# Minibinder substitutions against a Desulfuromonas thiophila response regulator

The target was a response regulator receiver domain-containing protein from Desulfuromonas thiophila.

Target sequence: MNSTLDVLITRAENRTATQEEQLHQLARQTGGRPLSVANLAEAVSALRNCDQPIVLLSERFDRSSALEMIRLLRQCNRRVRIILLADTDNVSFLRQARSAGIFYHALEPRSEEDLAELKLALHSAVEQCHEQQQAEQREHRLWRHLATALG

Starting binder sequence: MRRPVDHDEVARYLAQLYAIRGSDPDGYPATFQDEFLFNAGFDVDALSEEELAEIMREAAEIYRRRNA

Modelled complex:
């Protein structure tokens, strides 16, 4: 039985209401439940209530650097999958974010092409969450079977 | 273990990406190309940004010659 996958959508200062709604719709289209978070404290609180959350992390979500935010969110929930929404095409920054443990990156969407790329990244994250859940269910069934045989 | 970077091999690999997308590589972000190479298993972190830019130019040339 798969639980609903939460997709936390972090605030971005220059994102329009239309762009915000597009992100919510994208999360729904990939099978997730969108949850808006306005600040880091809300994000941390939401992560505590999620099994395998996906976070669409705006580069400028908080006063902390994006790398510090990535590390913090991963510590708050070891099963989180972070998709970094980058403001610019910066390879050095991407490589650092990758080393800090993001699942994937995309550009902060401004166009249909940007949204299409983000959809692929989000779909991949959701698919990986489901694969992890299936693997855990197989392991749980094995343990239960073994416990019954020994019992 | 990640694949060693051979510049000609990587350039050909990126040219295949451009062919799949069917679009002009000049507007394609370097970050997506870096990530594509990383996910393909290359030791892309061993490339300087200048080397990556050179390889991307070579890949674009390969693509354009094939599609001229």
């Amino acid at each position: 039985m798969n639980s609903t996958l939460d997709v936390l959508i972090t605030r971005a200062e220059n994102r329009t209401a239309t762009q915000e709604e597009q992100l919510h719709q994208l999360a729904r289209q990939t099978g997730g439940r969108p949850l808006s978070v306005a600040n880091l404290a809300e994000a941390v609180s939401a992560l505590r209530n999620c099994d395998q959350p996906i976070v669409l992390l705006s580069e400028r979500f908080d006063r902390s650097s994006a790398l510090e935010m990535i590390r913090l969110l991963r510590q708050c929930n070891r099963r989180v999958r972070i998709i970094l929404l980058a403001d610019t095409d910066n390879v050095s920054f991407l490589r650092q974010a990758r080393s800090a443990g993001i699942f994937y990156h995309a550009l902060e969407p401004r166009s249909e092409e940007d949204l299409a790329e983000l959809k692929l990244a989000l779909h991949s994250a959701v698919e990986q969450c489901h694969e992890q859940q299936q693997a855990e269910q197989r392991e749980h069934r094995l343990w239960r079977h073994l416990a019954t045989a020994l019992g | 273990m990640r694949r060693p970077v051979d510049h000609d091999e990587v350039a050909r690999y990126l040219a295949q990406l451009y062919a799949i997308r069917g679009s002009d590589p000049d507007g394609y972000p370097a970050t997506f190309q870096d990530e594509f190479l990383f996910n393909a298993g290359f030791d892309v972190d061993a490339l300087s940004e200048e080397e990556l830019a050179e390889i991307m130019r070579e890949a674009a040339e390969i693509y354009r010659r094939r599609n001229a």

Every structure and binding outcome described here was computed, and none was measured in an experiment.

## Candidate 1: R21K, F32H

With R21K and F32H, predicted binding was much weaker than for the starting design, the first baseline. In the binder's first helix, Lys21 preserved Arg21's salt bridge to target Glu117. In the second helix, Phe32 had rested against target His105, Ala106, Leu107 and Glu117, whereas His32 only grazed Glu117. The smaller, more polar ring probably covered this patch poorly, although the substitutions were not tested separately.

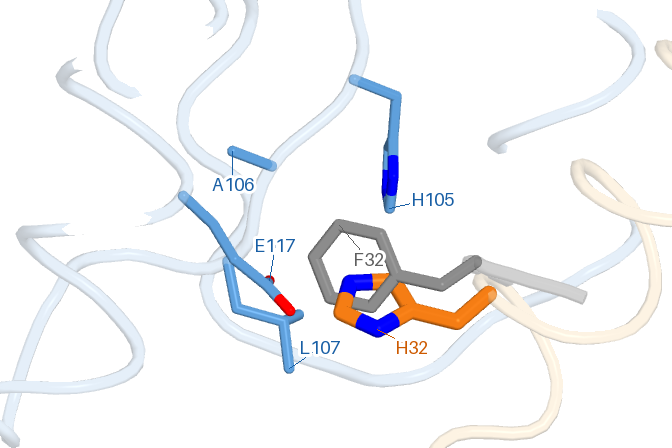
F32H near target His105, Leu107 and Glu117, with the old side chain gray, the new one orange and target residues blue. Throughout, dashed lines are the polar contacts of just the one model drawn; some don't hold up in repeat predictions, and the text doesn't count them.

## Candidate 2: R21S, E35K, V44F

The calculation strongly disfavored R21S, E35K and V44F together, and could not place the binder reliably. Ser21 was too short to replace the salt bridge to target Glu117. Lys35 reversed the charge of a second-helix residue that had touched target Tyr104 and hydrogen-bonded to His105. Phe44 added bulk to a loop whose backbone bonded to target Arg95. Any of these could have contributed.

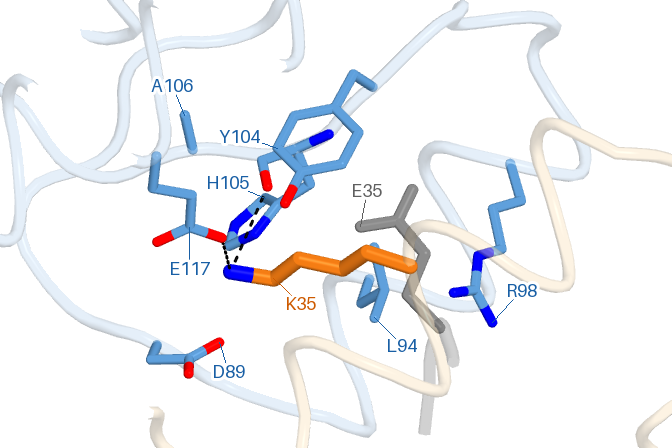
E35K beside target Arg98, Tyr104 and His105.

## Candidate 3: A30S, E35N

Predicted affinity rose with A30S and E35N, and this candidate became the baseline. Ser30, at the start of the second helix, kept alanine's backbone hydrogen bond to target Asp89. Asn35 hydrogen-bonded to target Arg98, Tyr104 and the backbone of His105. An amide can both donate and accept hydrogen bonds, which plausibly suited this site, though Ser30 may also have helped. The gain came despite the loss of binder Arg21's salt bridge to target Glu117.

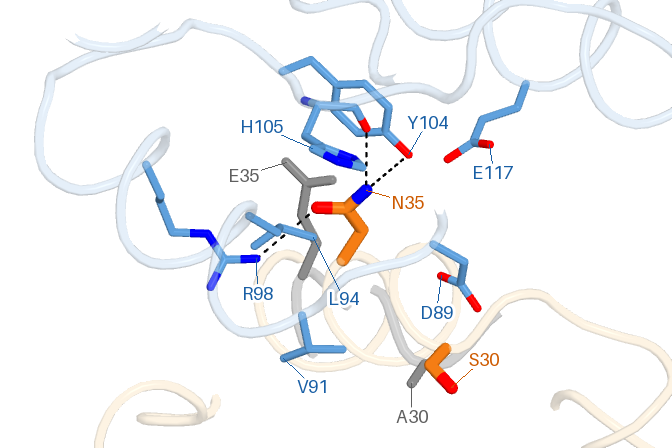
E35N and A30S with target Asp89, Arg98, Tyr104 and His105.

## Candidate 4: T31Y

T31Y alone made predicted binding far weaker, leaving no dependable model of the complex. Binder Thr31, early in the second helix, had hydrogen-bonded to target Asp89 through both backbone and side chain while nestling among Asn90, Val91, Leu94 and His105. Tyrosine also has a hydroxyl, but its long ring probably could neither fit this space nor present that group to Asp89.

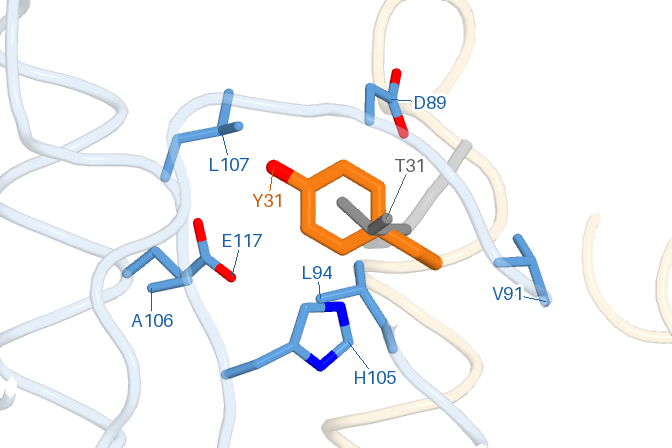
T31Y among target Asp89, Val91, Leu94 and His105.

## Candidate 5: S30A, F38H, N39G

Combining S30A, F38H and N39G lowered predicted affinity. Ala30 kept the backbone bond to target Asp89, and His38 lay against target Arg98 as Phe38 had. Gly39 gave up a faint contact with target Tyr104, to which binder Asn35 also lost its hydrogen bond. Glycine may have loosened the second helix, but the cause was not isolated.

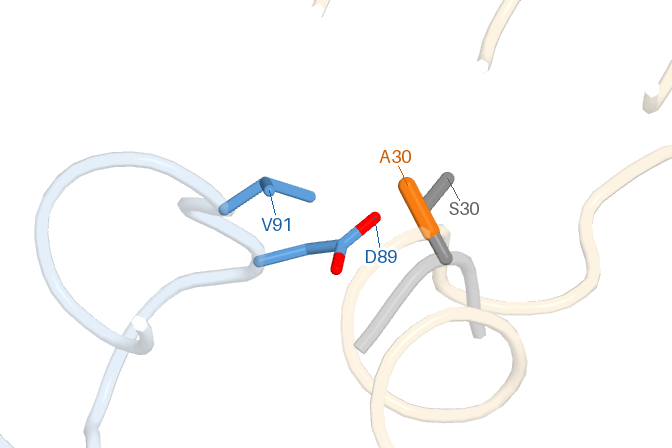
S30A near target Asp89 and Val91.

## Candidate 6: T31I, D34S, N39T

Predicted binding weakened sharply with T31I, D34S and N39T, and the binder's position became uncertain. Isoleucine retained threonine's branching but lacked the hydroxyl that had bonded to target Asp89. Ser34, a helical turn along, removed the charge behind the salt bridges to target Arg95 and Arg98. Both losses seemed likelier causes than replacing the peripheral Asn39.

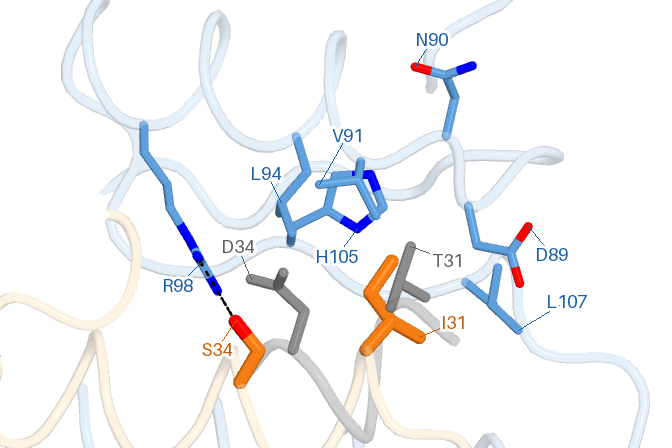
T31I and D34S with target Asp89, Val91, Leu94 and Arg98.

## Candidate 7: R21Q, T31H, N35V

R21Q, T31H and N35V were heavily disfavored by the calculation, which found no convincing binding arrangement. Binder Arg21 had only brushed target Glu113 in this baseline, so the other substitutions were more suspect. His31 brought a ring to the snug threonine site, and Val35 could not reproduce asparagine's side-chain hydrogen bonds.

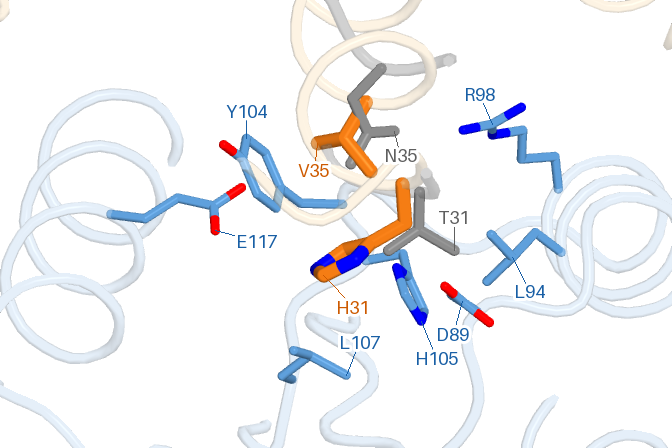
T31H and N35V near target Asp89, Arg98, Tyr104 and His105.

## Candidate 8: D34E, N39S

For D34E with N39S, predicted affinity fell steeply and no reliable pose emerged. Glu34 kept the charge that had paired with target Arg95 and Arg98, while Ser39 replaced a residue that scarcely reached target Tyr104. The earlier contacts did not explain so large an effect from such mild changes.

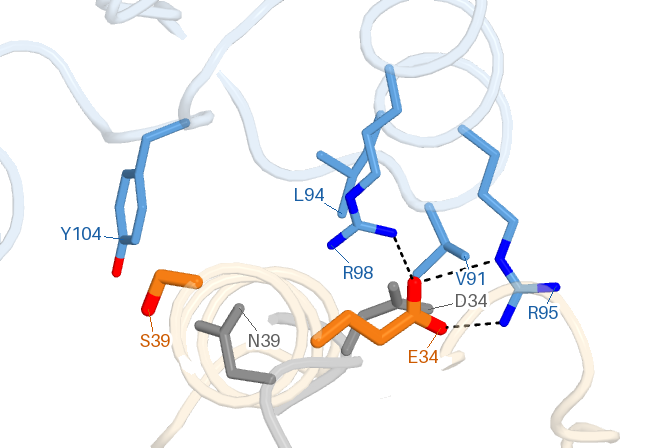
D34E and N39S facing target Arg95, Arg98 and Tyr104.

## Candidate 9: T31G, F32D, L52I

T31G, F32D and L52I gave much weaker predicted binding, with the docking unresolved. Gly31 removed the threonine side chain altogether, and Asp32 put a negative charge where phenylalanine had met target Glu117, inviting repulsion. Ile52 more subtly reshaped a third-helix residue that had touched target Val91.

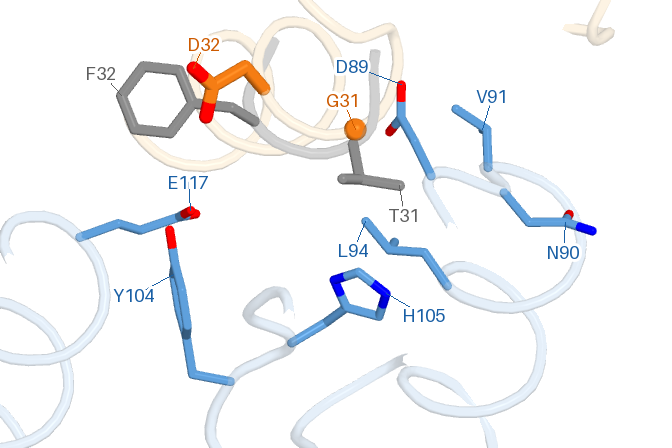
T31G and F32D laid onto the baseline pose, near target Asp89, His105 and Glu117.

## Candidate 10: Y18F, D34E, N39D

The calculation favored Y18F, D34E and N39D, and all were carried into the new baseline. Glu34 maintained the salt bridges to target Arg95 and Arg98 and also lay along Arg95. Asp39 gained a hydrogen bond to target Tyr104, while position 18 in the first helix still made no lasting target contact.

Elsewhere, binder Arg21 recovered its bridge to target Glu117 and Phe32 reached Leu107 and Asp114, although Asn35 lost its bonds to Arg98 and Tyr104. Since D34E also appeared in candidate 8, its effect evidently depended on the accompanying substitutions, or those drove the outcomes themselves.

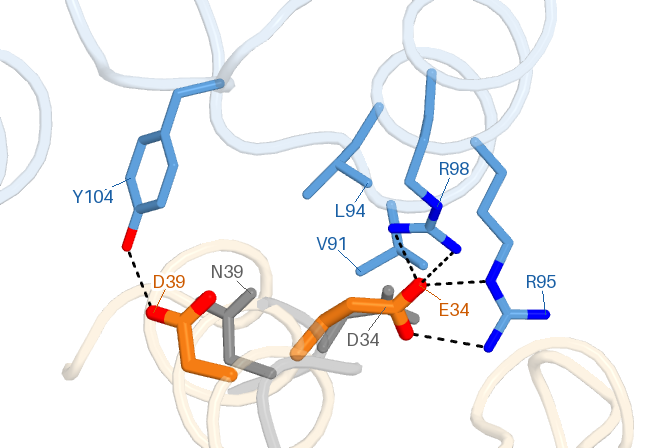
D34E and N39D with target Leu94, Arg95, Arg98 and Tyr104.

## Candidate 11: R21H, F32V, E49F

Predicted affinity dropped a long way with R21H, F32V and E49F, and the modelled complex was unreliable. Histidine, shorter and mostly neutral, was a poor substitute for arginine opposite target Glu117. Val32 offered less surface than the ring that had spanned target Leu107, Glu113, Asp114 and Glu117. Phe49 put a hydrophobic group on the third helix beside polar target Ser92. Their separate effects remained unknown.

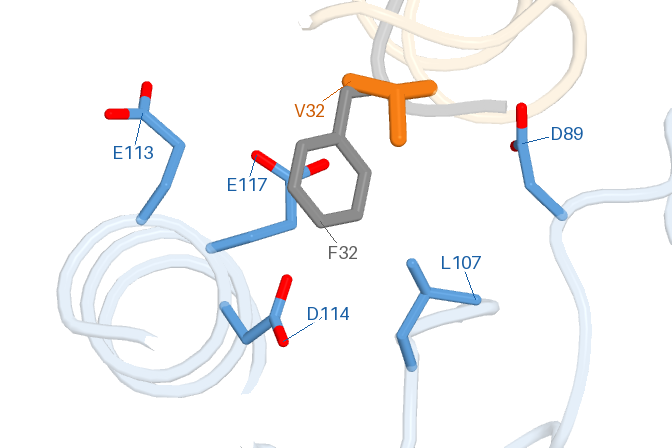
F32V laid onto the baseline pose, beside target Leu107, Asp114 and Glu117.

## Candidate 12: A15P

A15P strengthened predicted binding and was kept in the baseline. Neither alanine nor proline at this first-helix position made a persistent target contact. However, binder Ile20 now settled against target Ala116, Glu117 and Leu120, while Phe32 withdrew from Leu107 and Asp114. Proline restricts the backbone and often bends a helix, so it may have acted indirectly by repositioning Ile20.

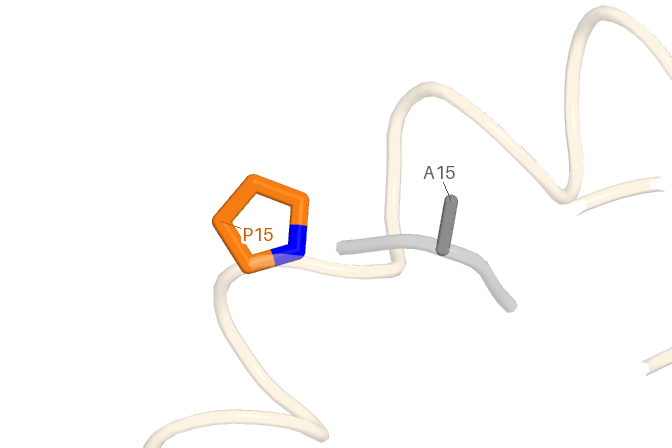
A15P with the previous binder laid onto the new pose and no target residue near enough to draw.

## Candidate 13: I20R, S30R

With I20R and S30R, predicted binding was far weaker. Arg30 preserved the backbone bond to target Asp89, but Arg20 merely skimmed Leu120 and abandoned isoleucine's contacts with Ala116 and Glu117. Binder Arg21 also lost a salt bridge to target Asp114. The largely nonpolar patch under position 20 probably suited isoleucine better, even with an acid nearby, though Arg30 could have shared the cost.

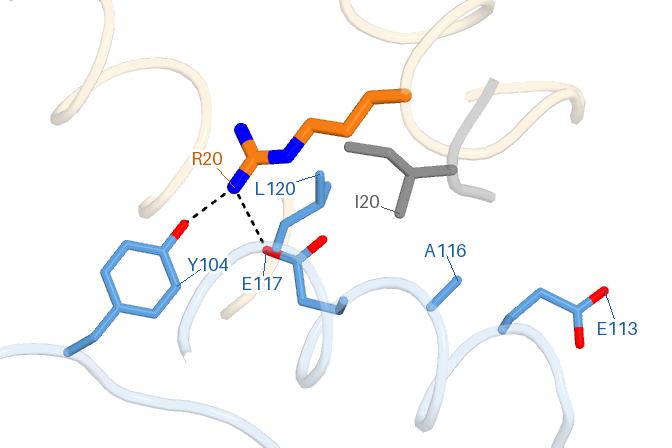
I20R near target Ala116, Glu117 and Leu120.

## Candidate 14: N35L, V44E

The pair N35L and V44E was strongly disfavored, and the calculation settled on no trustworthy pose. Leucine resembled asparagine in size but could not supply its hydrogen bonds, which in this baseline reached target Tyr104, Glu117 and the His105 backbone. Position 44 had bonded to target Arg95 through its backbone, so an acidic side chain offered no assured benefit.

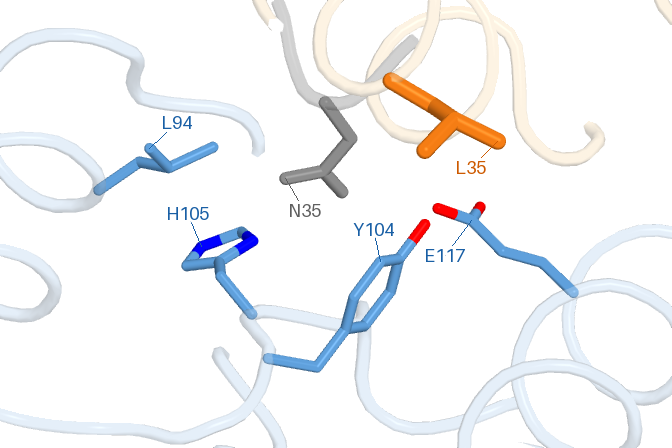
N35L laid onto the baseline pose, among target Tyr104, His105 and Glu117.

## Candidate 15: I20Y, N35Y, L47Y

Introducing I20Y, N35Y and L47Y greatly reduced predicted affinity and left the binding mode undefined. The rings may have crowded both Ile20's patch at target Ala116 and Leu120 and the compact polar site of Asn35. Tyr47 also enlarged a loop residue whose backbone had bonded to target Arg95.

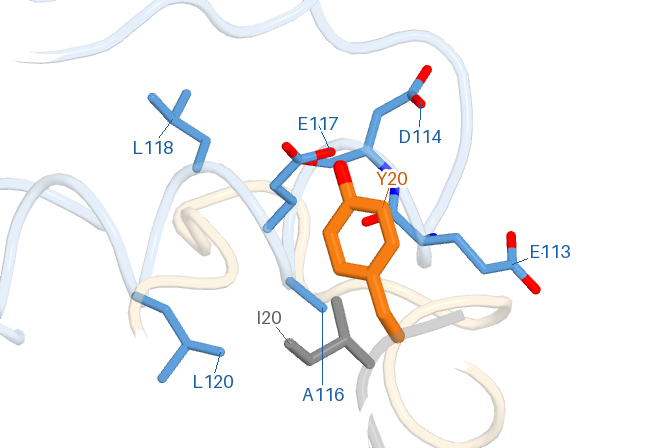
I20Y laid onto the baseline pose, near target Ala116, Glu117 and Leu120.

## Candidate 16: R21I, N35K, E49K

R21I, N35K and E49K led to much weaker predicted binding, without a credible docked structure. Ile21 could not form arginine's salt bridges to target Asp114 and Glu117. Lys35 was longer than asparagine and unable to accept hydrogen bonds, and Lys49 replaced a glutamate that had bonded to the backbone of target Val91. Each change plausibly cost a polar contact.

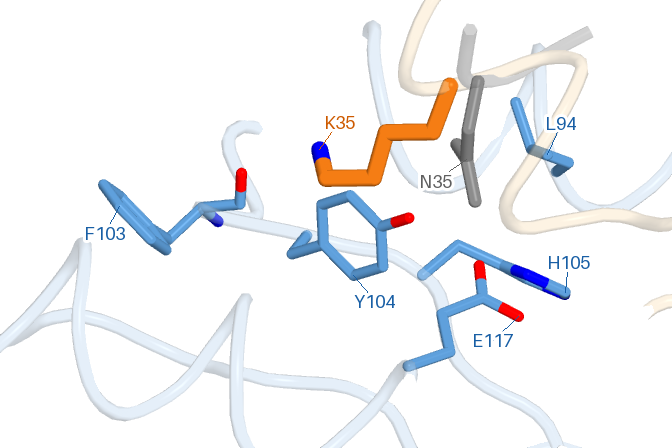
N35K laid onto the baseline pose, beside target Tyr104, His105 and Glu117.

## Candidate 17: N35D, D39E

Predicted affinity fell markedly with N35D and D39E, and the binder could not be positioned with confidence. Asp35 kept asparagine's shape but lost the donor group suited to target Glu117. Charge repulsion may have contributed, although the starting design had accommodated glutamate here. Glu39 lengthened a residue that by then only grazed target Tyr104, and its share was not separable.

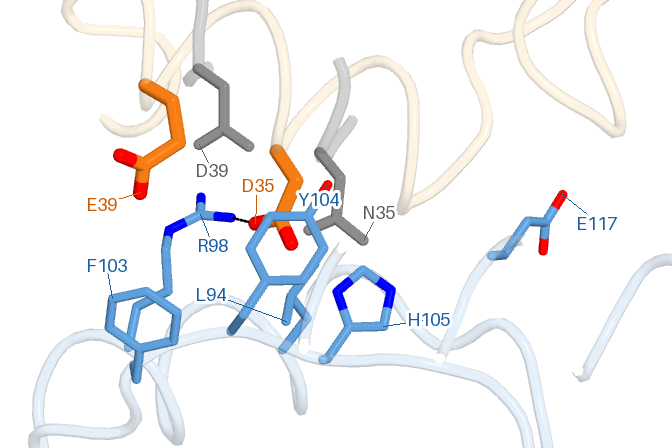
N35D and D39E near target Arg98, Tyr104, His105 and Glu117.

## The final design

Candidate 12 was the best overall, carrying A15P, Y18F, A30S, D34E, E35N and N39D. Its predicted binding was far stronger than that of the starting design, and its interface was modelled with confidence.

Final binder sequence: MRRPVDHDEVARYLPQLFAIRGSDPDGYPSTFQENFLFDAGFDVDALSEEELAEIMREAAEIYRRRNA

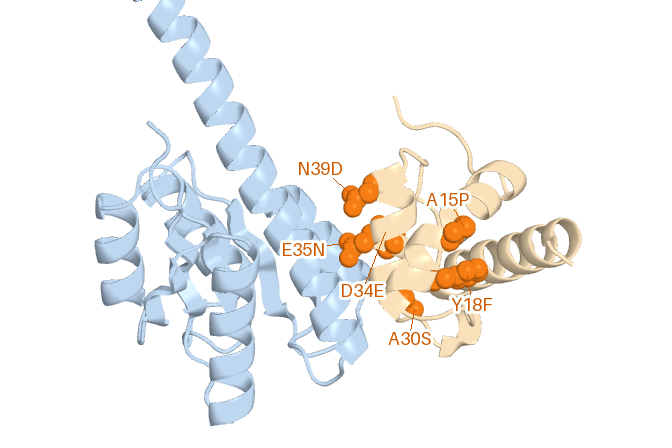
The final complex, with the target pale blue, the binder pale orange and side chains that differ from the start as orange spheres.

## What the target wanted from a binder

The predictions favored an interface centered on the binder's second helix. Small, hydroxyl-bearing Thr31 bonded to target Asp89 and fitted against Val91, Leu94 and His105. An acid at 34 paired with target Arg95 and Arg98, and a short amide at 35 bonded to Tyr104, His105 and Glu117. Phenylalanines at 32 and 38 covered target Glu117 and Arg98, respectively.

On one flank, the calculation favored aliphatic Ile20 against target Ala116 and Leu120, apparently helped by Pro15, and Arg21 opposite Asp114 and Glu117. On the other, the backbone of binder residues 44, 45 and 47 held target Arg95, while Glu49 and Leu52 met Val91.

The clearest thing to avoid was bulk at 31, where tyrosine alone was strongly disfavored. Candidates that replaced Ile20, Arg21 or Phe32, removed the acid at 34, or exchanged Asn35 for a hydrophobic or charged residue also had weaker predicted binding. Those changes always came in combination, so the evidence for each individual position was less certain.